The target was a transcriptional repressor from Oceanospirillum.

Target sequence: MSNLVDSPTAHSAQIAETLAYAKTRCQTLGVKLTAKRQKVLQVLLEANRPLSAYELVDRFQATFGTPLPAMSAYRMLTLLLDNGFVHKLETTNQFLPCRHICCEHQHEPPQFLICDSCHQVKELSIGQQTLTELNNSIEKSGFILVRKQLELHGLCQQCQDAAL

Starting binder sequence: SLDDMTFDELAAELREEAAKSDNPDEVADYYFRFGLRHRGSSNDEVDELFRKLWEEFPGDDDDDDYDD

All structures and binding effects described here were predicted by computation, and none was measured in an experiment.

The first variant combined L53→M, D65→N and Y66→F, and its predicted binding was much weaker than that of the starting design, which remained the reference. In the binder's third helix, M53 rested against target M71 just as the leucine had. Loop positions 65 and 66 had no lasting contact with the target before or after. Elsewhere, a backbone hydrogen bond between binder F32 and target Y54 disappeared, but the contacts offered little explanation for so large a loss.

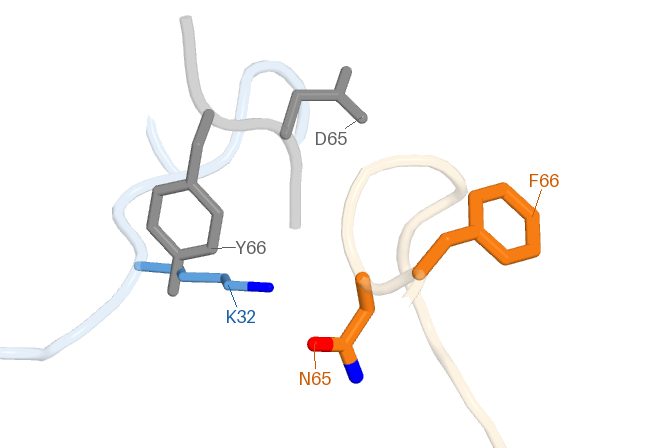
Y66→F and D65→N near target K32, with the old binder laid onto the new pose, old side chains in gray, new ones in orange and target residues in blue. Throughout, dashed lines are the polar contacts of just the one model drawn; the text counts only contacts that most of the models share.

With L36→R and R51→F, the modelled interface improved. Binder R51, in the third helix, had lacked a steady partner, whereas F51 lay against target Y74, L77, T78, L81 and F95, a largely nonpolar patch better suited to an aromatic ring than to a charge. In the second helix, R36 packed against target Y54, which the leucine had only grazed. Other contacts shifted too: binder W54 gained hydrogen bonds with target R75 and T78, while binder D25 lost its salt bridge to R75. Covering the patch was probably the main benefit, although neither substitution was tested alone. Both were carried into the new reference.

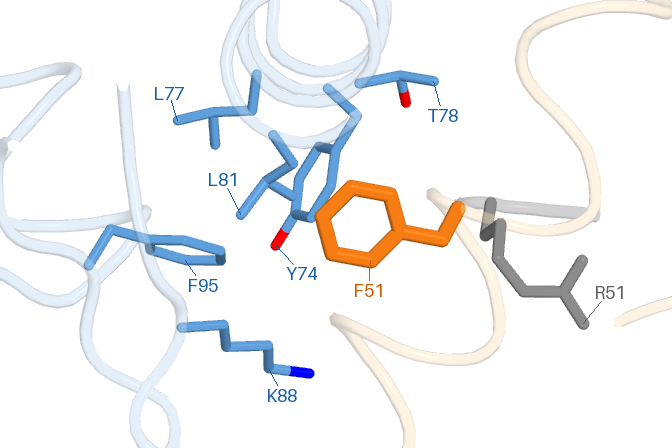
R51→F with target Y74, L77, T78, L81, K88 and F95.

The pair F32→L and W54→Y was predicted to destabilize the complex severely. In the reference, binder F32 reached from the second helix across target A53, Y54, V57, A70 and Y74, and binder W54, in the third, covered Y74, R75 and T78. The variant could not be placed on the target with confidence, so its contacts were unknown. Shrinking two broad side chains at once may have removed too much packing around target Y74.

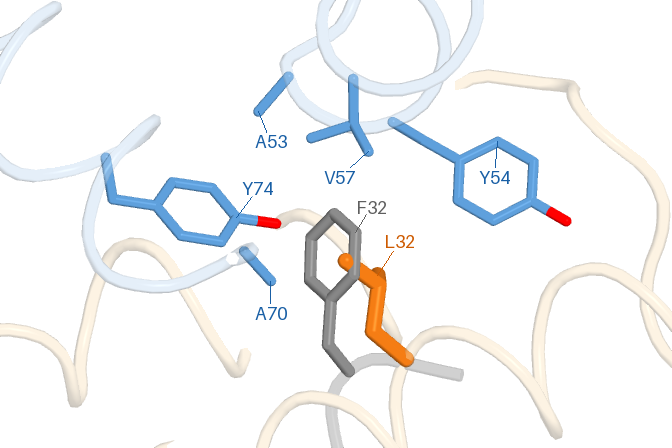
F32→L with target A53, Y54, V57, A70 and Y74.

When D44→R and V46→I were introduced into the third helix, predicted affinity rose. Binder D44 had leaned on target N93; the longer, positive arginine instead reached target E90, forming a salt bridge with its side chain and a hydrogen bond to its backbone. Position 46 only brushed target Y54 and Y74, whether valine or isoleucine. The new charge pair was therefore the likelier source of the gain. This variant, with both substitutions, became the reference.

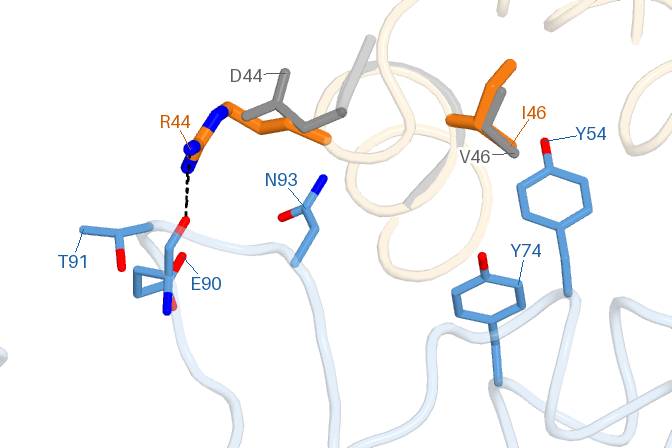
D44→R and V46→I with target Y54, Y74, E90, T91 and N93.

A variant carrying A28→Q, F50→L and D65→I was computed to be highly unfavorable, and no reliable bound arrangement emerged. Binder A28, in the second helix, had sat against target M71, while F50, in the third, had spanned target A70, M71 and Y74. In this reference, binder D65 also formed a salt bridge with target K32. Crowding by the glutamine, loss of the aromatic ring and removal of the charge were all plausible causes.

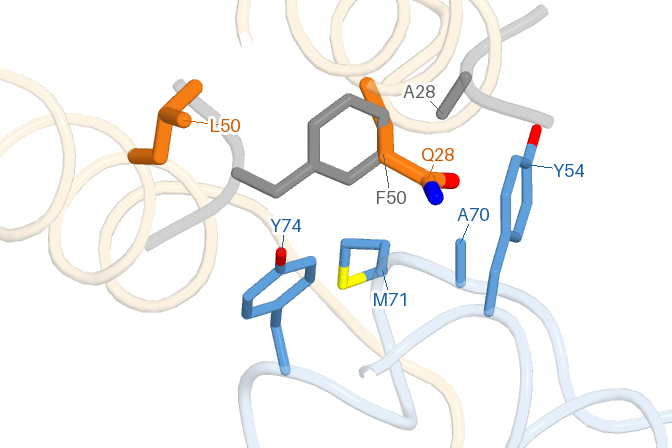
F50→L and A28→Q with target Y54, A70, M71 and Y74.

After F50→Q and F57→H, predicted affinity fell sharply. Both binder phenylalanines had touched target M71, and F57, in the loop after the third helix, had also shared a backbone hydrogen bond with target R75. The variant's position on the target was uncertain. Its more polar side chains were presumably poor partners for the methionine, since burying a polar group is costly unless new hydrogen bonds replace those made with water.

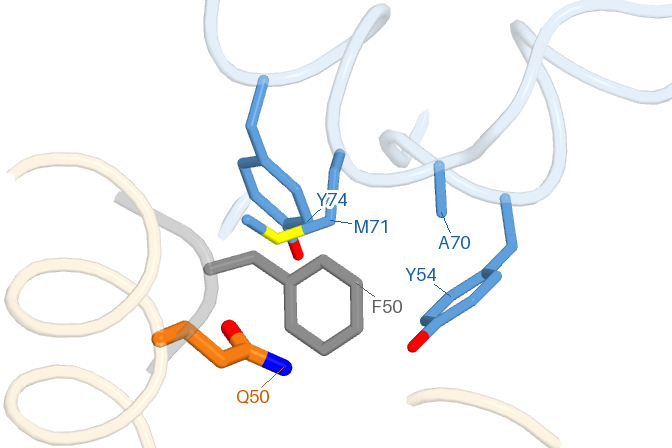
F50→Q with target Y54, A70, M71 and Y74.

Three substitutions in the third helix, I46→Q, D47→T and F50→V, made predicted binding far weaker and left no well-defined complex. Binder I46 had been peripheral, but D47 had formed a hydrogen bond with target Y74 and a salt bridge with target K88. Threonine could not supply that charge, and valine probably lacked the reach of F50. Both are also β-branched, a shape that helices tend to disfavor.

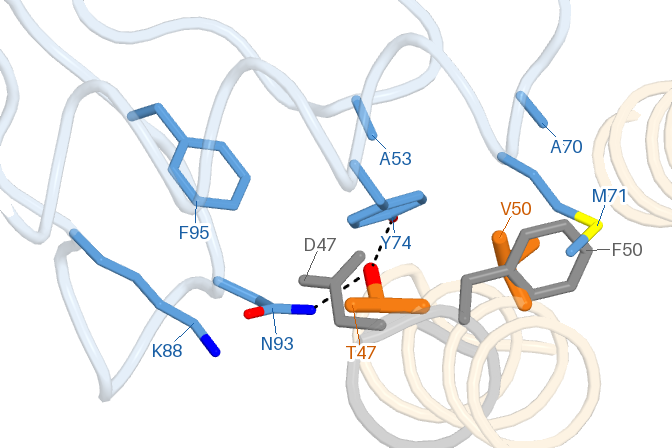
D47→T and F50→V with target residues including A70, M71, Y74 and K88.

Together, F50→K and D64→Y were predicted to destabilize the complex greatly. Binder D64 had no persistent target contact in this reference, which pointed to position 50 as the more likely cause. A lysine there would have brought a flexible, charged side chain to the surface of target A70, M71 and Y74 that a flat ring had covered. The modelled placement was too uncertain to confirm this.

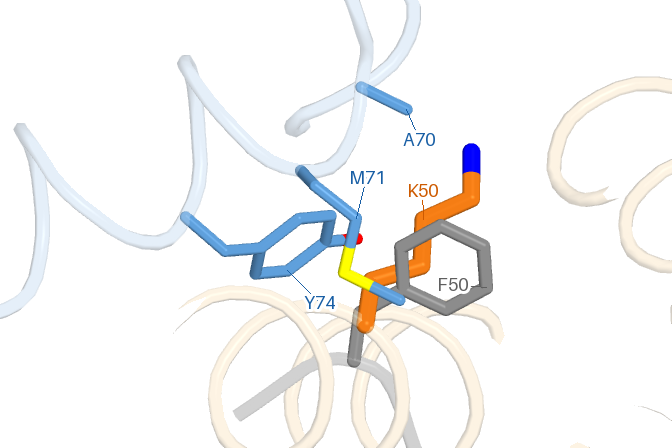
F50→K with target A70, M71 and Y74, the variant laid onto the earlier design's pose.

The combination of A18→V, E48→D and W54→I was computed to be favorable. Binder I54 gave up the tryptophan's hydrogen bonds and its contact with target T78, but kept Y74 and R75 and added M71. Binder L53 also settled against M71, and D29 against target P69, although binder F57 left M71 and D60 lost a salt bridge to target K36. Binder V18, in the first helix, made no steady contact, and D48 only skimmed target K88. A closer fit of the third helix around M71 may thus have outweighed the lost polar bonds. All three substitutions passed into the new reference.

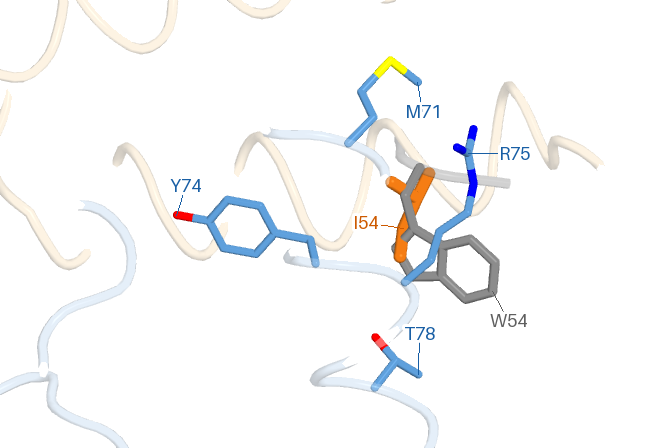
W54→I with target M71, Y74, R75 and T78.

With P24→M and F50→M, the modelled interface deteriorated markedly. Binder M24, in the second helix, made fuller contact with target M71 than the proline had. However, M50 retained only target Y74, losing A70 and M71, and the contacts of binder I54 with M71 and binder D29 with target P69 vanished as well. Hydrophobicity alone seemed insufficient at position 50, where the ring's shape probably mattered.

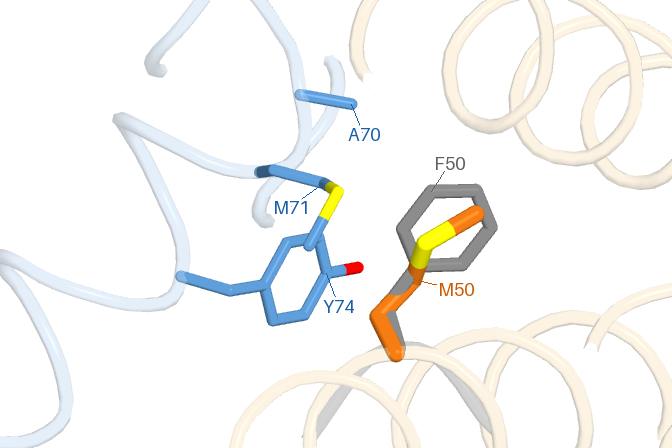
F50→M with target A70, M71 and Y74.

For the variant with R36→I and L53→I, predicted binding was weaker. Binder I36 still lay against target Y54 but lacked the arginine's backbone hydrogen bond to it and its salt bridge with target D58. Binder I53 scarcely reached target M71, against which the leucine had packed. New contacts elsewhere, including a salt bridge from binder R33 to D58, apparently did not make up the difference.

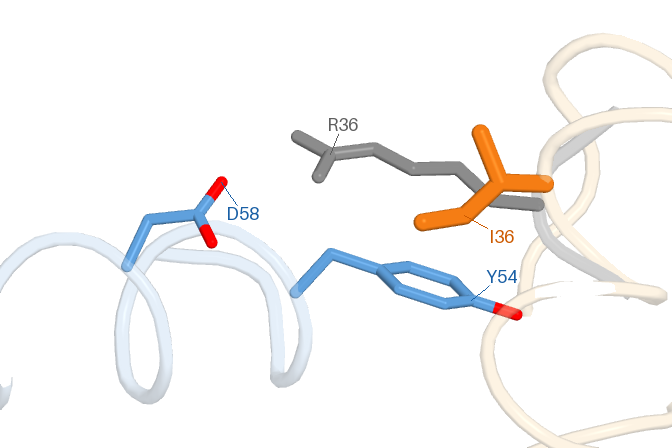
R36→I with target Y54 and D58.

Introducing D47→V and I54→T caused predicted affinity to fall steeply. In the reference, binder D47 hydrogen-bonded to target Y74 and N93, whereas valine merely rested against N93. Binder T54 kept the isoleucine's neighbors, target M71, Y74 and R75, but offered them less nonpolar surface. Despite some gains around R75, binder R44 lost its hydrogen bond to the backbone of target E90, and binder F50 lost target A70. Either substitution could have loosened the seating of the third helix.

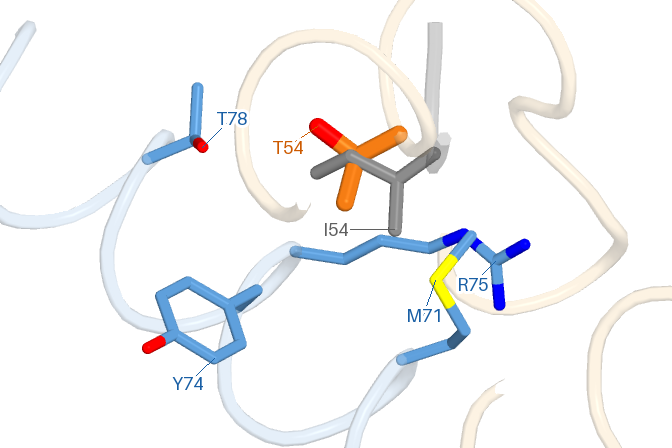
I54→T with target M71, Y74, R75 and T78.

The substitutions A28→L and L53→R were computed to be strongly unfavorable. Both original binder residues had touched target M71, one from the second helix and one from the third. No trustworthy structure of the complex was obtained, but added bulk on one side of the methionine and a charge on the other may have disrupted its close, nonpolar surroundings.

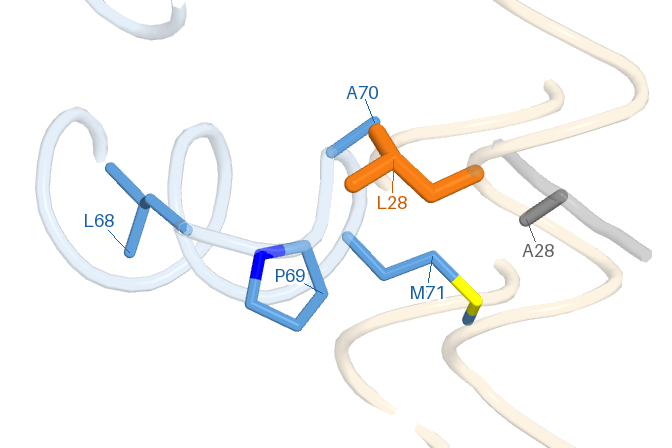
A28→L with target L68, P69, A70 and M71, the variant laid onto the earlier design's pose.

With D47→L, F50→W and P58→L, predicted binding was much weaker, and the binding mode was unresolved. Binder P58, in the loop, had made only glancing contact with target R75, so the two helical positions were the stronger suspects. Leucine could not reproduce the side-chain hydrogen bonds of D47, and tryptophan, although aromatic, may have been too large for the space that F50 occupied.

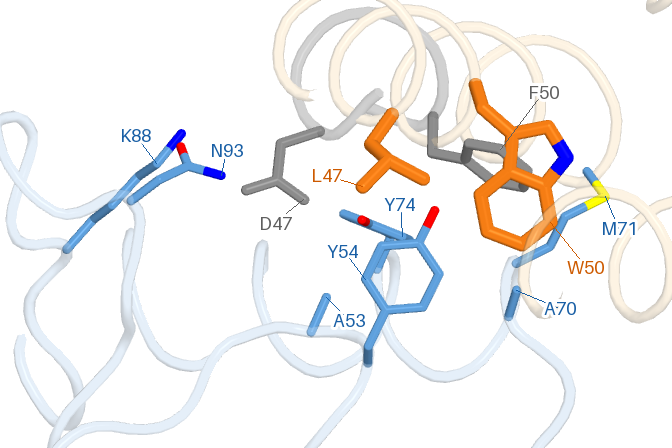
D47→L and F50→W with target residues including A70, M71, Y74 and N93, the variant laid onto the earlier design's pose.

In the second helix, D29→F and R36→I were jointly predicted to destabilize the complex. Binder D29 had touched target P69 and accepted a hydrogen bond from the backbone of A70; the phenylalanine found no stable partner. Binder I36 only grazed target Y54 and could not pair with D58. Two specific polar interactions had thus been given up without new packing in return, which probably accounted for the loss.

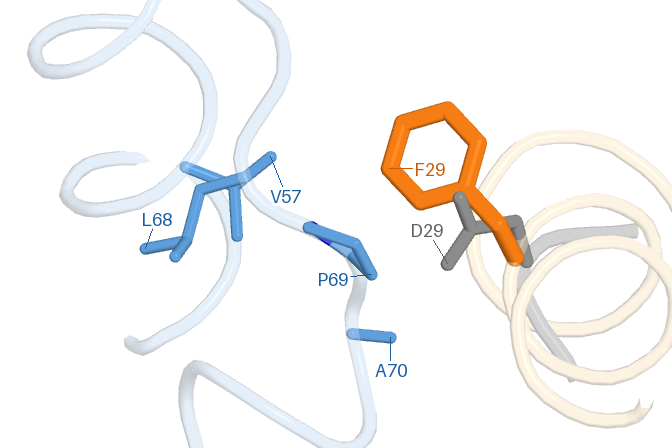
D29→F with target V57, L68, P69 and A70.

The aromatic exchanges F32→W and F57→Y left predicted affinity essentially unchanged, and the reference was retained. Binder W32 covered the same target residues as the phenylalanine and added a hydrogen bond to target Y74, while binder Y57 preserved the backbone hydrogen bond with target R75. Nearby, binder D25 moved from target P69 to M71 and R75. Position 32 appeared to have room for a larger ring, though the pair brought no net benefit.

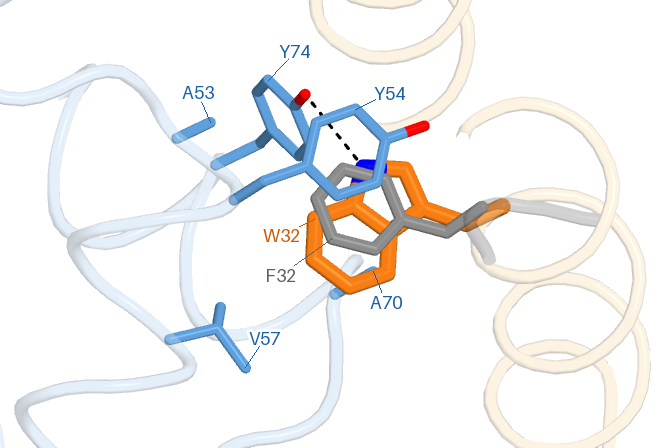
F32→W with target A53, Y54, V57, A70 and Y74.

When F51→N was combined with L53→M, the modelled interface deteriorated. Binder M53 maintained the contact with target M71, but the small, polar N51 only brushed target Y74 and T78 and no longer reached L77, L81 or F95. Uncovering that patch was the likelier cause, consistent with the earlier gain when phenylalanine arrived there, although a cost from M53 could not be excluded.

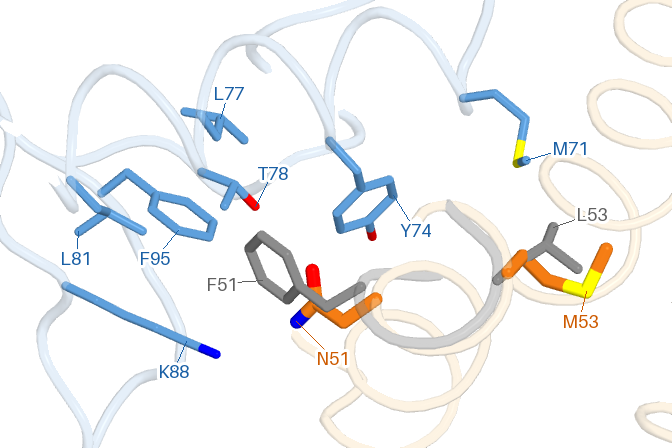
F51→N and L53→M with target residues including M71, Y74, L77, T78, L81 and F95.

The best design overall was the reference that had accumulated A18→V, L36→R, D44→R, V46→I, E48→D, R51→F and W54→I. Its predicted binding was far stronger than that of the starting design, and its interface was modelled with confidence.

Final binder sequence: SLDDMTFDELAAELREEVAKSDNPDEVADYYFRFGRRHRGSSNREIDDLFFKLIEEFPGDDDDDDYDD

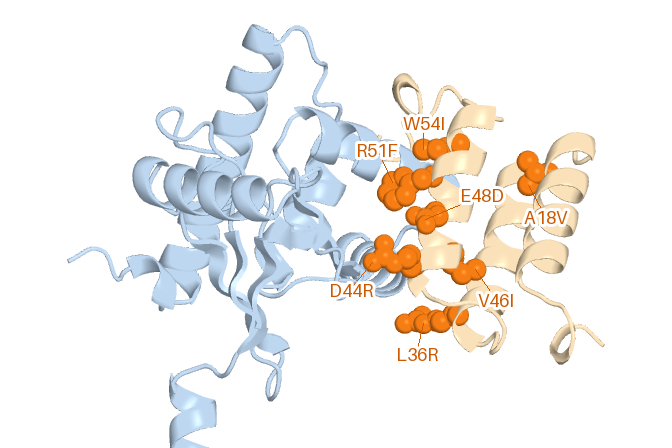
The whole final complex, with the target in pale blue, the binder in pale orange and the side chains that differ from the start as orange spheres.

For this target, the predictions favored a nonpolar core built from the binder's second and third helices around target A70, M71 and Y74. Because substitutions always came in groups, the preferences at single positions remained inferences. The most consistent was for phenylalanine at binder position 50, since every variant that replaced it, whether with an aliphatic, polar, charged or larger aromatic residue, had much weaker predicted binding. The models also favored phenylalanine or tryptophan at 32, phenylalanine at 51 to cover target L77, L81 and F95, and a snug group of binder A28, L53 and I54 around M71.

Around that core, the predictions favored matched polar partners: aspartate at binder position 29 for the backbone of target A70, aspartate at 47 for target Y74 and N93, and arginines at 36 and 44 for target D58 and E90. The binder's acidic tail paired with target K36, R37, K39 and R75 in the final model, although its contacts varied between designs. The changes to avoid, on this computed evidence, were replacing binder F50, shrinking the rings at 32 or 51, enlarging A28, bringing polar or charged side chains into the core, and trading the polar contacts at 29, 36 and 47 for hydrophobic bulk.